# Nanobody edits against a DUF3892 domain from Pseudorhodoferax

This site on the DUF3892 domain-containing protein from Pseudorhodoferax poses a problem of mixed chemistry. Its strands and loops set nonpolar side chains among arginines and acidic groups, so a binder has to cover greasy surface without stranding polar atoms. All structures and outcomes here were computed, and none was measured in an experiment.

Target: MAEYRVTALRYVNQELIAVLMGQAAGSGGDWTQEPQEARVPEVVARIEAGDTVRALLRDGSQVDVGPALKVVTDEQGHKTLALDNAPSDCLELSDLERF

Starting nanobody: EVQLVESGGGLVEAGGSLRLSCVASGLTFNYFSMAWFRQVPGQEREFVSHIGFTNTNIYYADSVKGRFTISRDNAKNAMYLQMNELKPDDTAVYYCAAIYVAASGYPIPENYDFWGQGTQVTVSS

Predicted complex (target, then binder):
């Protein structure tokens, strides 16, 4: 079971099109694959194949592993991504680092 | 508080070698790309080398290719620059720098979030 981490997002016209995603070596923050650009369908495929994709949350010099991403359907019926966090959480995927 | 502390600078004769170290504290090191820059008084900081989150995505300025080797040890929160075949033109203050988002292409100083205080390298002829 592989774990991936997203370091930043790219939006075009308020639509998520890509992420920077790397493969984690473990809980310690080491990488087996450095972050590189991945398009949303690729990320969706990883999640649907049973891999875990987590957002990184950066506050200046500190980076924490945040909630997992989940696949959702947008208004046009296309698969996209959202954070898999509690409904009372104020954190949205669009709040994360951009590249 | 972020601290990037350079060491290993000094005076060396042309053709000699030095190894610079940069030890980081106060940041989640594994999630930052690192770079070396250098500066001669009265000039802007010049890119030397960049390394991604691991020992990958390594870039060198043309003037140092084949002579300098960048590396990092994430277990020690450290980055290194092995400098061989040193020339008087390599004389400068060397700075380490860190940036969160993995840099693509040739990095410029304005993109780096955290900086060390520098270590002097002097190469005599």
């Amino acid at each position: 079971m592989a774990e991936y981490r997203v370091t930043a997002l790219r939006y075009v016209n308020q639509e998520l099109i890509a992420v920077l995603m790397g493969q984690a070596a473990g809980s310690g923050g080491d990488w087996t694959q450095e972050p590189q650009e991945a398009r949303v369908p690729e990320v969706v495929a990883r999640i649907e194949a049973g891999d875990t994709v987590r957002a990184l949350l950066r506050d200046g010099s500190q980076v924490d592993v945040g909630p997992a991403l989940k696949v959702v359907t947008d208004e046009q019926g296309h698969k996209t991504l959202a954070l898999d966090n509690a409904p009372s959480d104020c954190l949205e995927l669009s709040d994360l680092e951009r590249f | 508080e972020v601290q990037l502390v350079e060491s290993g600078g000094g005076l060396v004769e042309a053709g000699g070698s030095l190894r610079l170290s940069c030890v980081a504290s106060g940041l989640t090191f594994n999630y930052f790309s690192m770079a070396w820059f250098r500066q001669v008084p009265g000039q802007e900081r010049e890119f030397v080398s960049h390394i991604g989150f691991t020992n990958t995505n390594i870039y060198y300025a043309d003037s140092v290719k084949g002579r300098f080797t960048i590396s990092r040890d994430n277990a020690k929160n450290a980055m290194y620059l092995q400098m061989n075949e040193l020339k008087p033109d390599d004389t400068a203050v060397y700075y380490c720098a860190a940036i969160y988002v993995a840099a693509s292409g040739y990095p410029i100083p304005e993109n780096y979030d955290f900086w060390g205080q520098g270590t002097q390298v002097t190469v005599s002829s």

Numbering is sequential along each chain and follows no antibody scheme. Edits were always in the binder, and each variant was built on and compared with the baseline, the best design up to that point.

## 1. T54F/Y100I/F114Y

Binder Thr54, in CDR2, hydrogen-bonded to target Glu34 and rested on Trp31. In CDR3, Tyr100 lay against target Thr7, Arg58, Val63 and Glu97, bonding to the Thr7 backbone, while Phe114 covered target Gly60 and Ser61.

The predicted result of T54F/Y100I/F114Y was a large setback, with no reliable pose. Losing a polar side chain at 54 or a ring at 100 could have mattered, but the edits could not be separated.

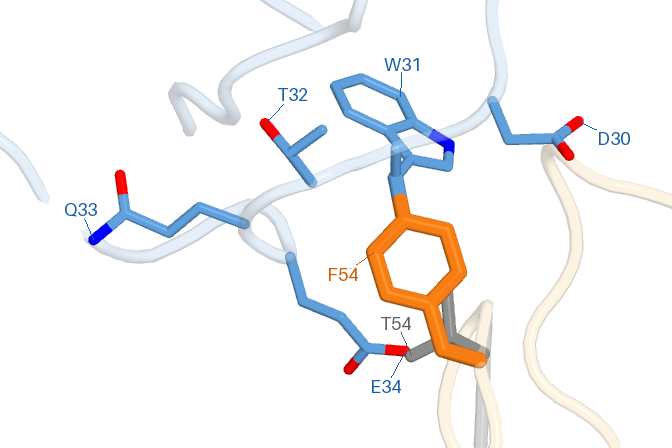
T54F near target Trp31 and Glu34, with the old side chain gray, the new one orange and target residues blue. The close-ups each come from a single predicted structure, whose polar contacts are dashed; the text counts only contacts that most of the models share.

## 2. L27F

Binder Leu27, in CDR1, leaned on target Ser61.

Following L27F, the binder was predicted to bind about as strongly as before, and the baseline stayed. Phe27 met the same serine, suggesting that the larger ring found nothing more to grip.

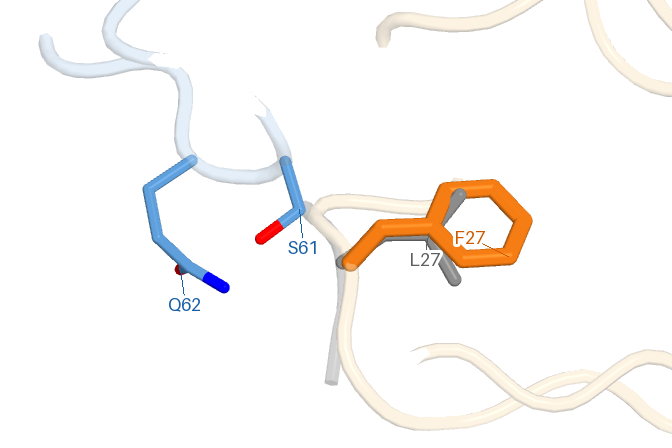
L27F beside target Ser61 and Gln62.

## 3. A103S

Binder Ala103, in CDR3, had no lasting contact with the target.

A103S strengthened predicted binding and became part of the baseline. Ser103 also stayed clear of the target, and binder Thr54 lost its packing against target Trp31. These contacts did not explain the gain.

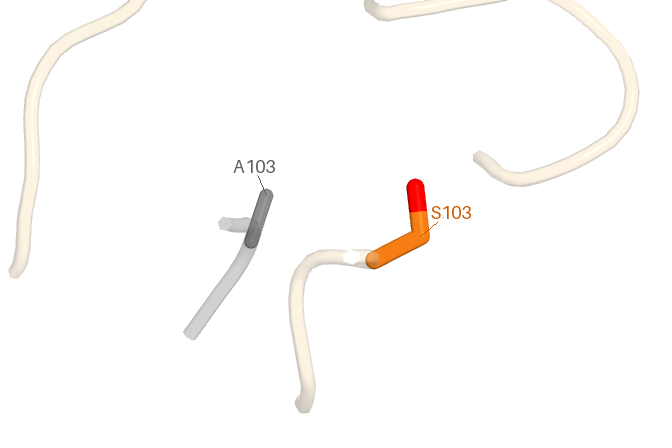
A103S, with the old binder overlaid on the new pose and no target residue near enough to draw.

## 4. Y31T/T56S/Y100R

Binder Tyr31, in CDR1, hydrogen-bonded to target Arg5 and nestled against Gly29, Trp31, Leu56 and Val63. Binder Thr56, in CDR2, bonded to target Glu34, and Tyr100 spanned its patch around target Thr7 and Arg58.

Once Y31T/T56S/Y100R was introduced, the modelled interaction weakened sharply, leaving no dependable pose. Removing both rings probably uncovered nonpolar surface, and Arg100 may have been repelled by target Arg58.

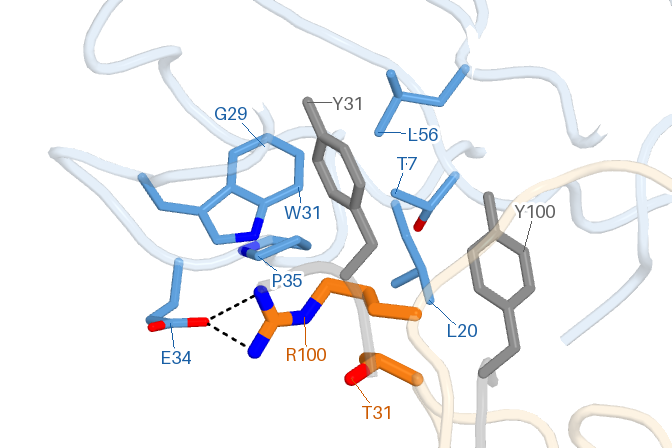
Y100R and Y31T among target Thr7, Trp31, Glu34 and Leu56.

## 5. N30D/N57E/D113G

Binder Asn30, in CDR1, touched target Gly29 and bonded through its backbone to Trp31. Asn57, in CDR2, hydrogen-bonded to target Glu34, and Asp113, in CDR3, formed a salt bridge with target Arg58.

In prediction, N30D/N57E/D113G was a major setback, and no convincing complex emerged. New acids near target Asp30 and Glu34 would be expected to repel, and glycine could not keep the salt bridge. Any of these might have contributed.

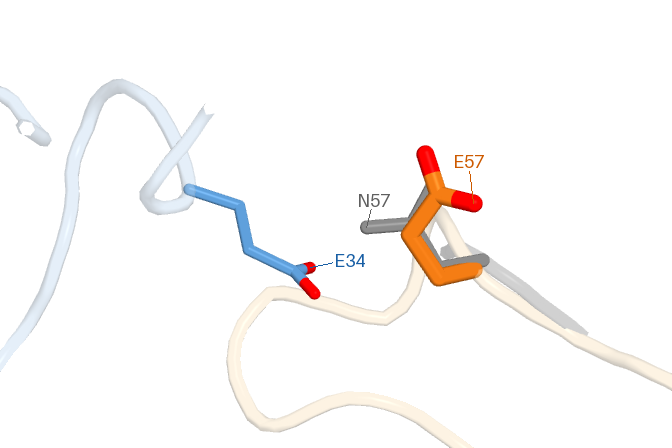
N57E near target Glu34, with the variant overlaid on the earlier pose.

## 6. N30H/F32H/V101H

Binder Asn30 adjoined target Gly29 and Trp31. Phe32, in CDR1, lay on target Ser61 and Val63, and Val101, in CDR3, on target Ala8 and Phe99.

With N30H/F32H/V101H, the binder was expected to bind far more weakly, and its placement was uncertain. Polar imidazoles may have been poor substitutes for the nonpolar side chains at 32 and 101.

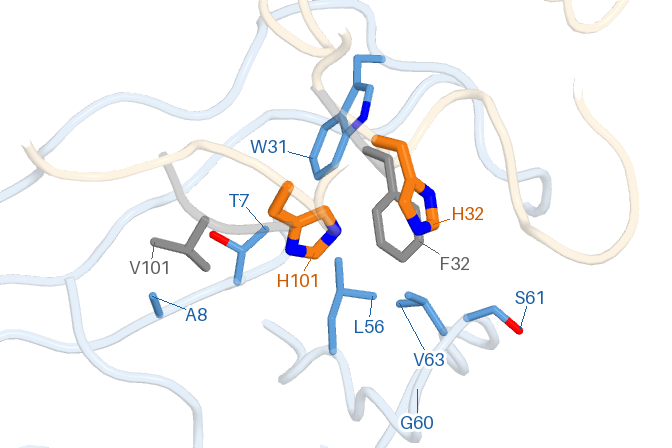
V101H and F32H near target Ala8, Ser61 and Val63, with the variant overlaid on the earlier pose.

## 7. G26P

Binder Gly26, in CDR1, hydrogen-bonded through its backbone to target Ser61 and Gln62.

G26P alone greatly weakened predicted binding and left no trustworthy pose. Proline has no backbone NH and cannot adopt many of glycine's angles, so it probably distorted the stretch of CDR1 that met this target loop.

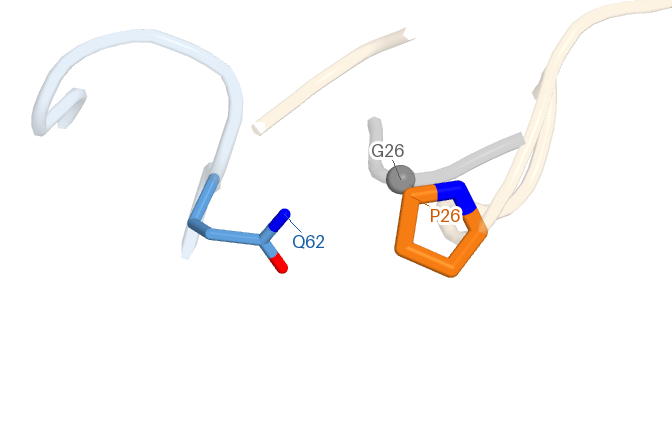
G26P near target Gln62, with the variant overlaid on the earlier pose.

## 8. Y100A

Binder Tyr100 covered target Thr7, Arg58, Val63 and Glu97 and bonded to the Thr7 backbone.

Once Y100A was made, the computed interaction weakened. Ala100 reached only target Arg58. Binder Val101 moved from target Ala8 to Glu97, while binder Tyr31 and Phe32 each gave up some packing. The ring apparently both filled this patch and steadied its neighbors.

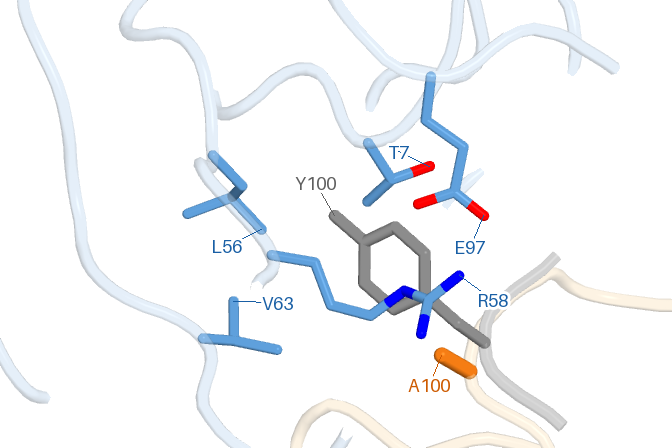
Y100A among target Thr7, Arg58, Val63 and Glu97.

## 9. T28S/S33Y/Y100F

In CDR1, binder Thr28 hydrogen-bonded to the backbones of target Ser61 and Val63, while Ser33 had no consistent partner. Tyr100 occupied its usual patch.

Overall, T28S/S33Y/Y100F was a predicted improvement and became the baseline. Ser28 kept the bonds and added packing on target Gln62, and Tyr33 grazed target Glu34 and Pro35. Phe100 retained the ring contacts without the hydroxyl's bond. Binder Val101 and Ala102 came against target Thr7, although binder Thr56 lost its bond to Glu34. The loops may have settled more snugly, but no single edit could be credited.

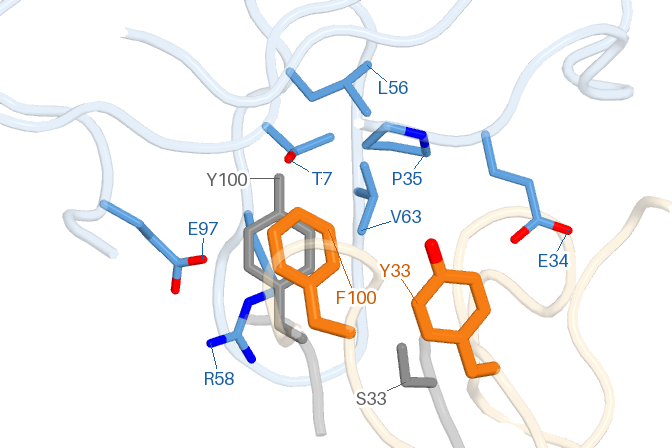
Y100F and S33Y near target Thr7, Glu34, Pro35 and Arg58.

## 10. Y33R

Binder Tyr33 only brushed target Glu34 and Pro35.

Following Y33R, the binder was predicted to bind more weakly. Arg33 formed no lasting contact despite the nearby acid, and binder Phe53 and Ala102 came away from target Trp31 and Thr7, respectively. Tyrosine may have supported the surrounding loops in a way that flexible arginine could not.

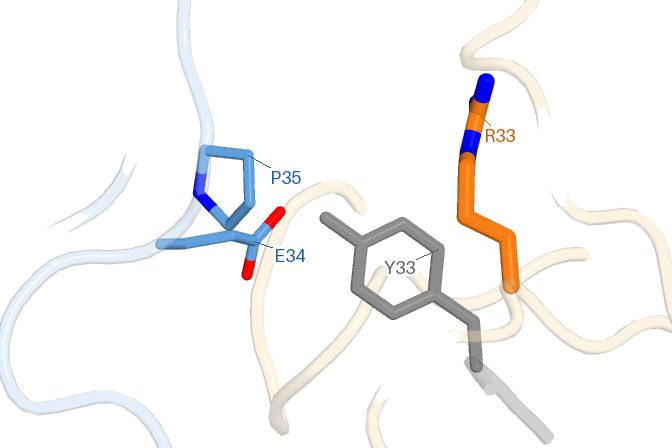
Y33R beside target Glu34 and Pro35.

## 11. A102S

Binder Ala102, in CDR3, sat against target Thr7.

A102S left predicted binding essentially as it was and was not kept. Ser102 exchanged that packing for a hydrogen bond to target Glu97, seemingly an even trade, since both polar partners would have had to shed water.

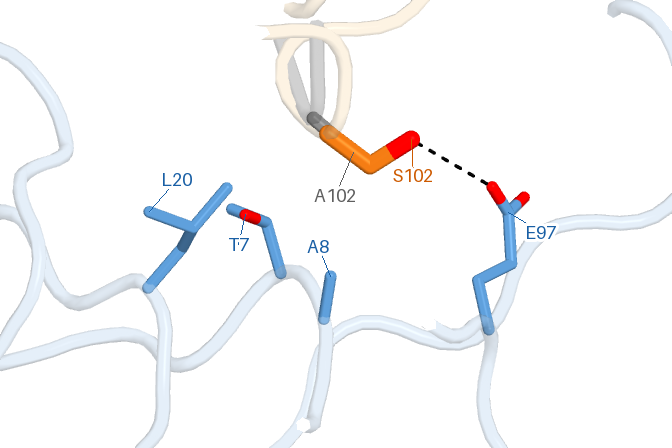
A102S near target Thr7 and Glu97.

## 12. G26S/F100Q/A102H

Binder Gly26 bonded to target Ser61 and Gln62. Phe100 covered target Thr7, Arg58, Val63 and Glu97, and Ala102 also touched Thr7.

Once G26S/F100Q/A102H was introduced, the modelled interaction weakened severely, with no credible pose. Losing the ring at 100 was a plausible cause, as were reduced backbone freedom at 26 and crowding at 102.

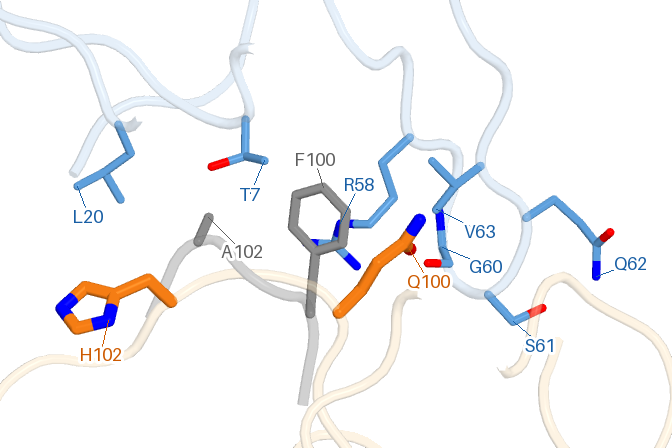
A102H and F100Q near target Thr7, Arg58 and Val63, with the variant overlaid on the earlier pose.

## 13. Y31Q/T54L/F100W

Binder Tyr31 bonded to target Arg5 and lay on Trp31, Leu56 and Val63. Thr54 bonded to target Glu34 through both side chain and backbone, and Phe100 filled the patch by target Arg58.

The computed outcome of Y31Q/T54L/F100W was a setback. Gln31 bonded to target Trp31 but lost Arg5 and Leu56. Leu54 lay along target Trp31 through Glu34, keeping only its backbone bond. Trp100 reached target Leu56 and bonded to Glu97. The added packing perhaps failed to repay the lost tyrosine and threonine interactions.

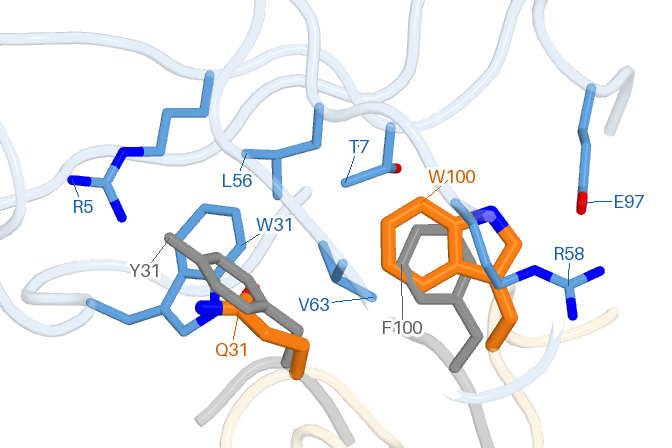
F100W and Y31Q among target Arg5, Trp31, Leu56 and Glu97.

## 14. S28T/N30D/F53T

Binder Ser28 ran along target Ser61, Gln62 and Val63, and Asn30 made a backbone bond to target Trp31. Phe53, in CDR2, rested on target Trp31 and Glu34.

After S28T/N30D/F53T, the binder was expected to bind more weakly. Thr28 lost target Gln62, and Asp30 touched target Gly29 but no longer bonded to Trp31. Thr53 added hydrogen bonds to target Trp31 and Glu34, while binder Thr54 lost its backbone bond to Glu34. The smaller side chain at 53 or the acid near target Asp30 may have been costly.

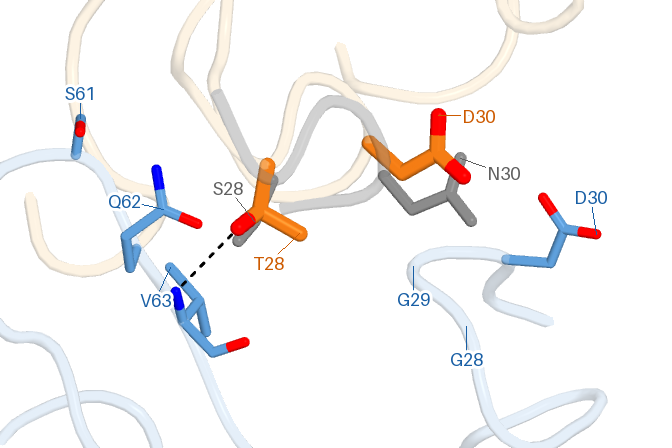
S28T and N30D near target Gly29, Asp30, Ser61 and Val63.

## 15. Y31R/Y33F/F53D

Binder Tyr31 engaged target Arg5, Trp31, Leu56 and Val63. Tyr33 skimmed target Glu34 and Pro35, and Phe53 lay on target Trp31 and Glu34.

Y31R/Y33F/F53D weakened predicted binding drastically, and no reliable pose was found. Like charges were a likely problem, with Arg31 placed near target Arg5 and Asp53 near target Glu34, each in place of a ring.

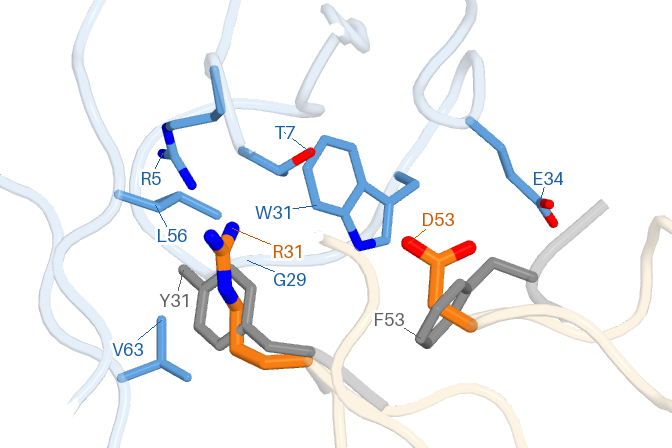
Y31R and F53D near target Arg5, Trp31 and Glu34, with the variant overlaid on the earlier pose.

## 16. F100Y/I108T/F114Y

In CDR3, binder Phe100 covered target Thr7, Arg58, Val63 and Glu97, Ile108 made no regular target contact, and Phe114 rested on target Gly60 and Ser61.

Once F100Y/I108T/F114Y was introduced, the predicted interaction strengthened, giving a new baseline. Tyr100 recovered its bond to the target Thr7 backbone, Tyr114 bonded to the target Ser61 backbone, and Thr108 stayed out of contact. Hydroxyls that satisfied backbone groups plausibly helped, though none of the edits was isolated. F114Y had also appeared in variant 1, which suggested that the other edits caused that loss.

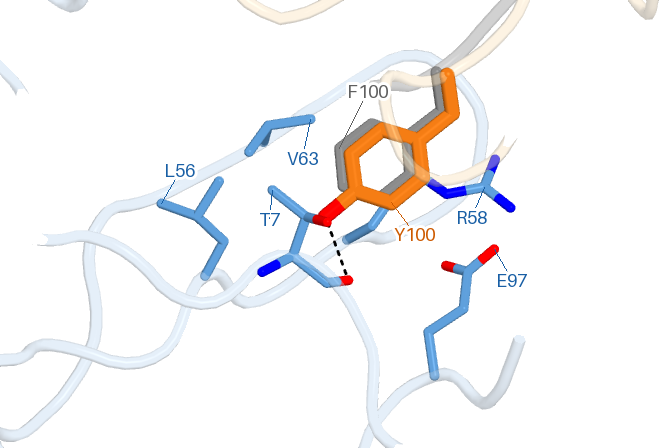
F100Y among target Thr7, Arg58, Val63 and Glu97.

## 17. N30S/F32W/Y33S

Binder Asn30 met target Gly29 and Trp31, Phe32 touched target Ser61, and Tyr33 by now hydrogen-bonded to target Glu34.

N30S/F32W/Y33S amounted to a large predicted setback. Ser30 added a bond to the target Gly29 backbone and Trp32 reached target Arg58, but Ser33 lost Glu34, and binder Val101 lost a backbone bond to target Thr7. Earlier baselines had tolerated Ser33, so the bulky indole may have contributed by displacing its neighbors.

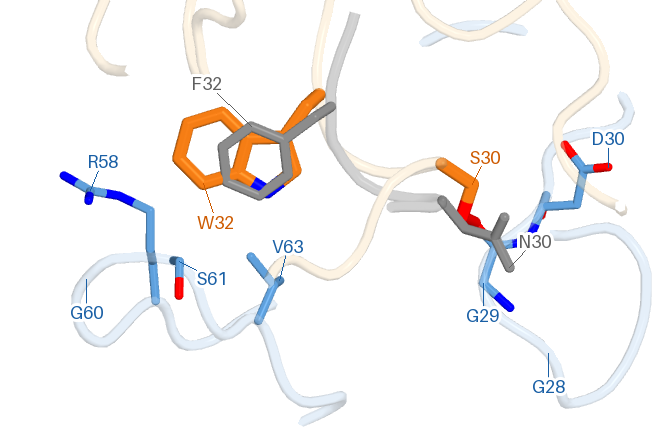
N30S and F32W near target Gly29, Arg58 and Ser61.

## 18. Y31L/F32L/D113A

Binder Tyr31 bonded to target Arg5 amid Gly29, Trp31, Leu56 and Val63. Phe32 touched target Ser61, and Asp113 only glanced off target Arg58.

Following Y31L/F32L/D113A, the binder was predicted to bind far more weakly, with no well-defined pose. Leucine offered neither a flat ring nor a hydroxyl, so hydrophobicity alone may have been insufficient, although removing the acid could also have hurt.

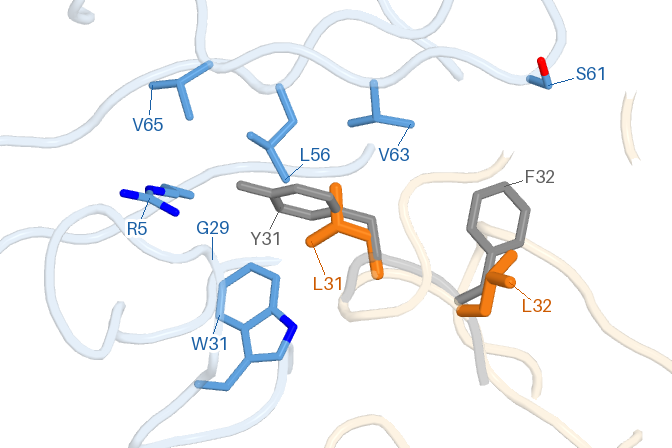
Y31L and F32L among target Arg5, Trp31, Leu56 and Ser61.

## What the target wants

The best design was variant 16, carrying T28S/S33Y/A103S/I108T/F114Y. It was predicted to bind far better than the start, with a confidently modelled interface.

Final nanobody: EVQLVESGGGLVEAGGSLRLSCVASGLSFNYFYMAWFRQVPGQEREFVSHIGFTNTNIYYADSVKGRFTISRDNAKNAMYLQMNELKPDDTAVYYCAAIYVASSGYPTPENYDYWGQGTQVTVSS

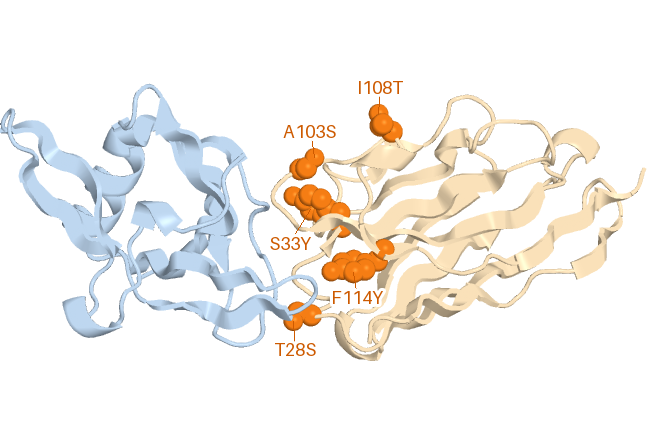
The final complex, with the target pale blue, the binder pale orange and side chains differing from the start shown as orange spheres.

The predictions favored aromatic rings whose polar groups also found partners. Binder position 100 suited tyrosine or phenylalanine across target Thr7, Arg58, Val63 and Glu97. Binder Tyr31 linked target Arg5 to the nonpolar patch of Trp31, Leu56 and Val63. Every variant replacing it or binder Phe32 fared worse, though always with other edits present.

The target loop from Ser61 to Val63 was best met by glycine at binder position 26, a small hydroxyl side chain at 28 and a ring at 114, tyrosine in the best design. Target Glu34 was held by neutral hydrogen-bond donors, binder Tyr33, Thr54 and Asn57, with binder Phe53 covering target Trp31.

The predictions argued against proline at binder position 26, arginine at 33 and alanine at 100. Less directly, they disfavored acids near target Asp30 and Glu34, and arginines near target Arg5 and Arg58. Added contacts alone did not ensure better predicted binding.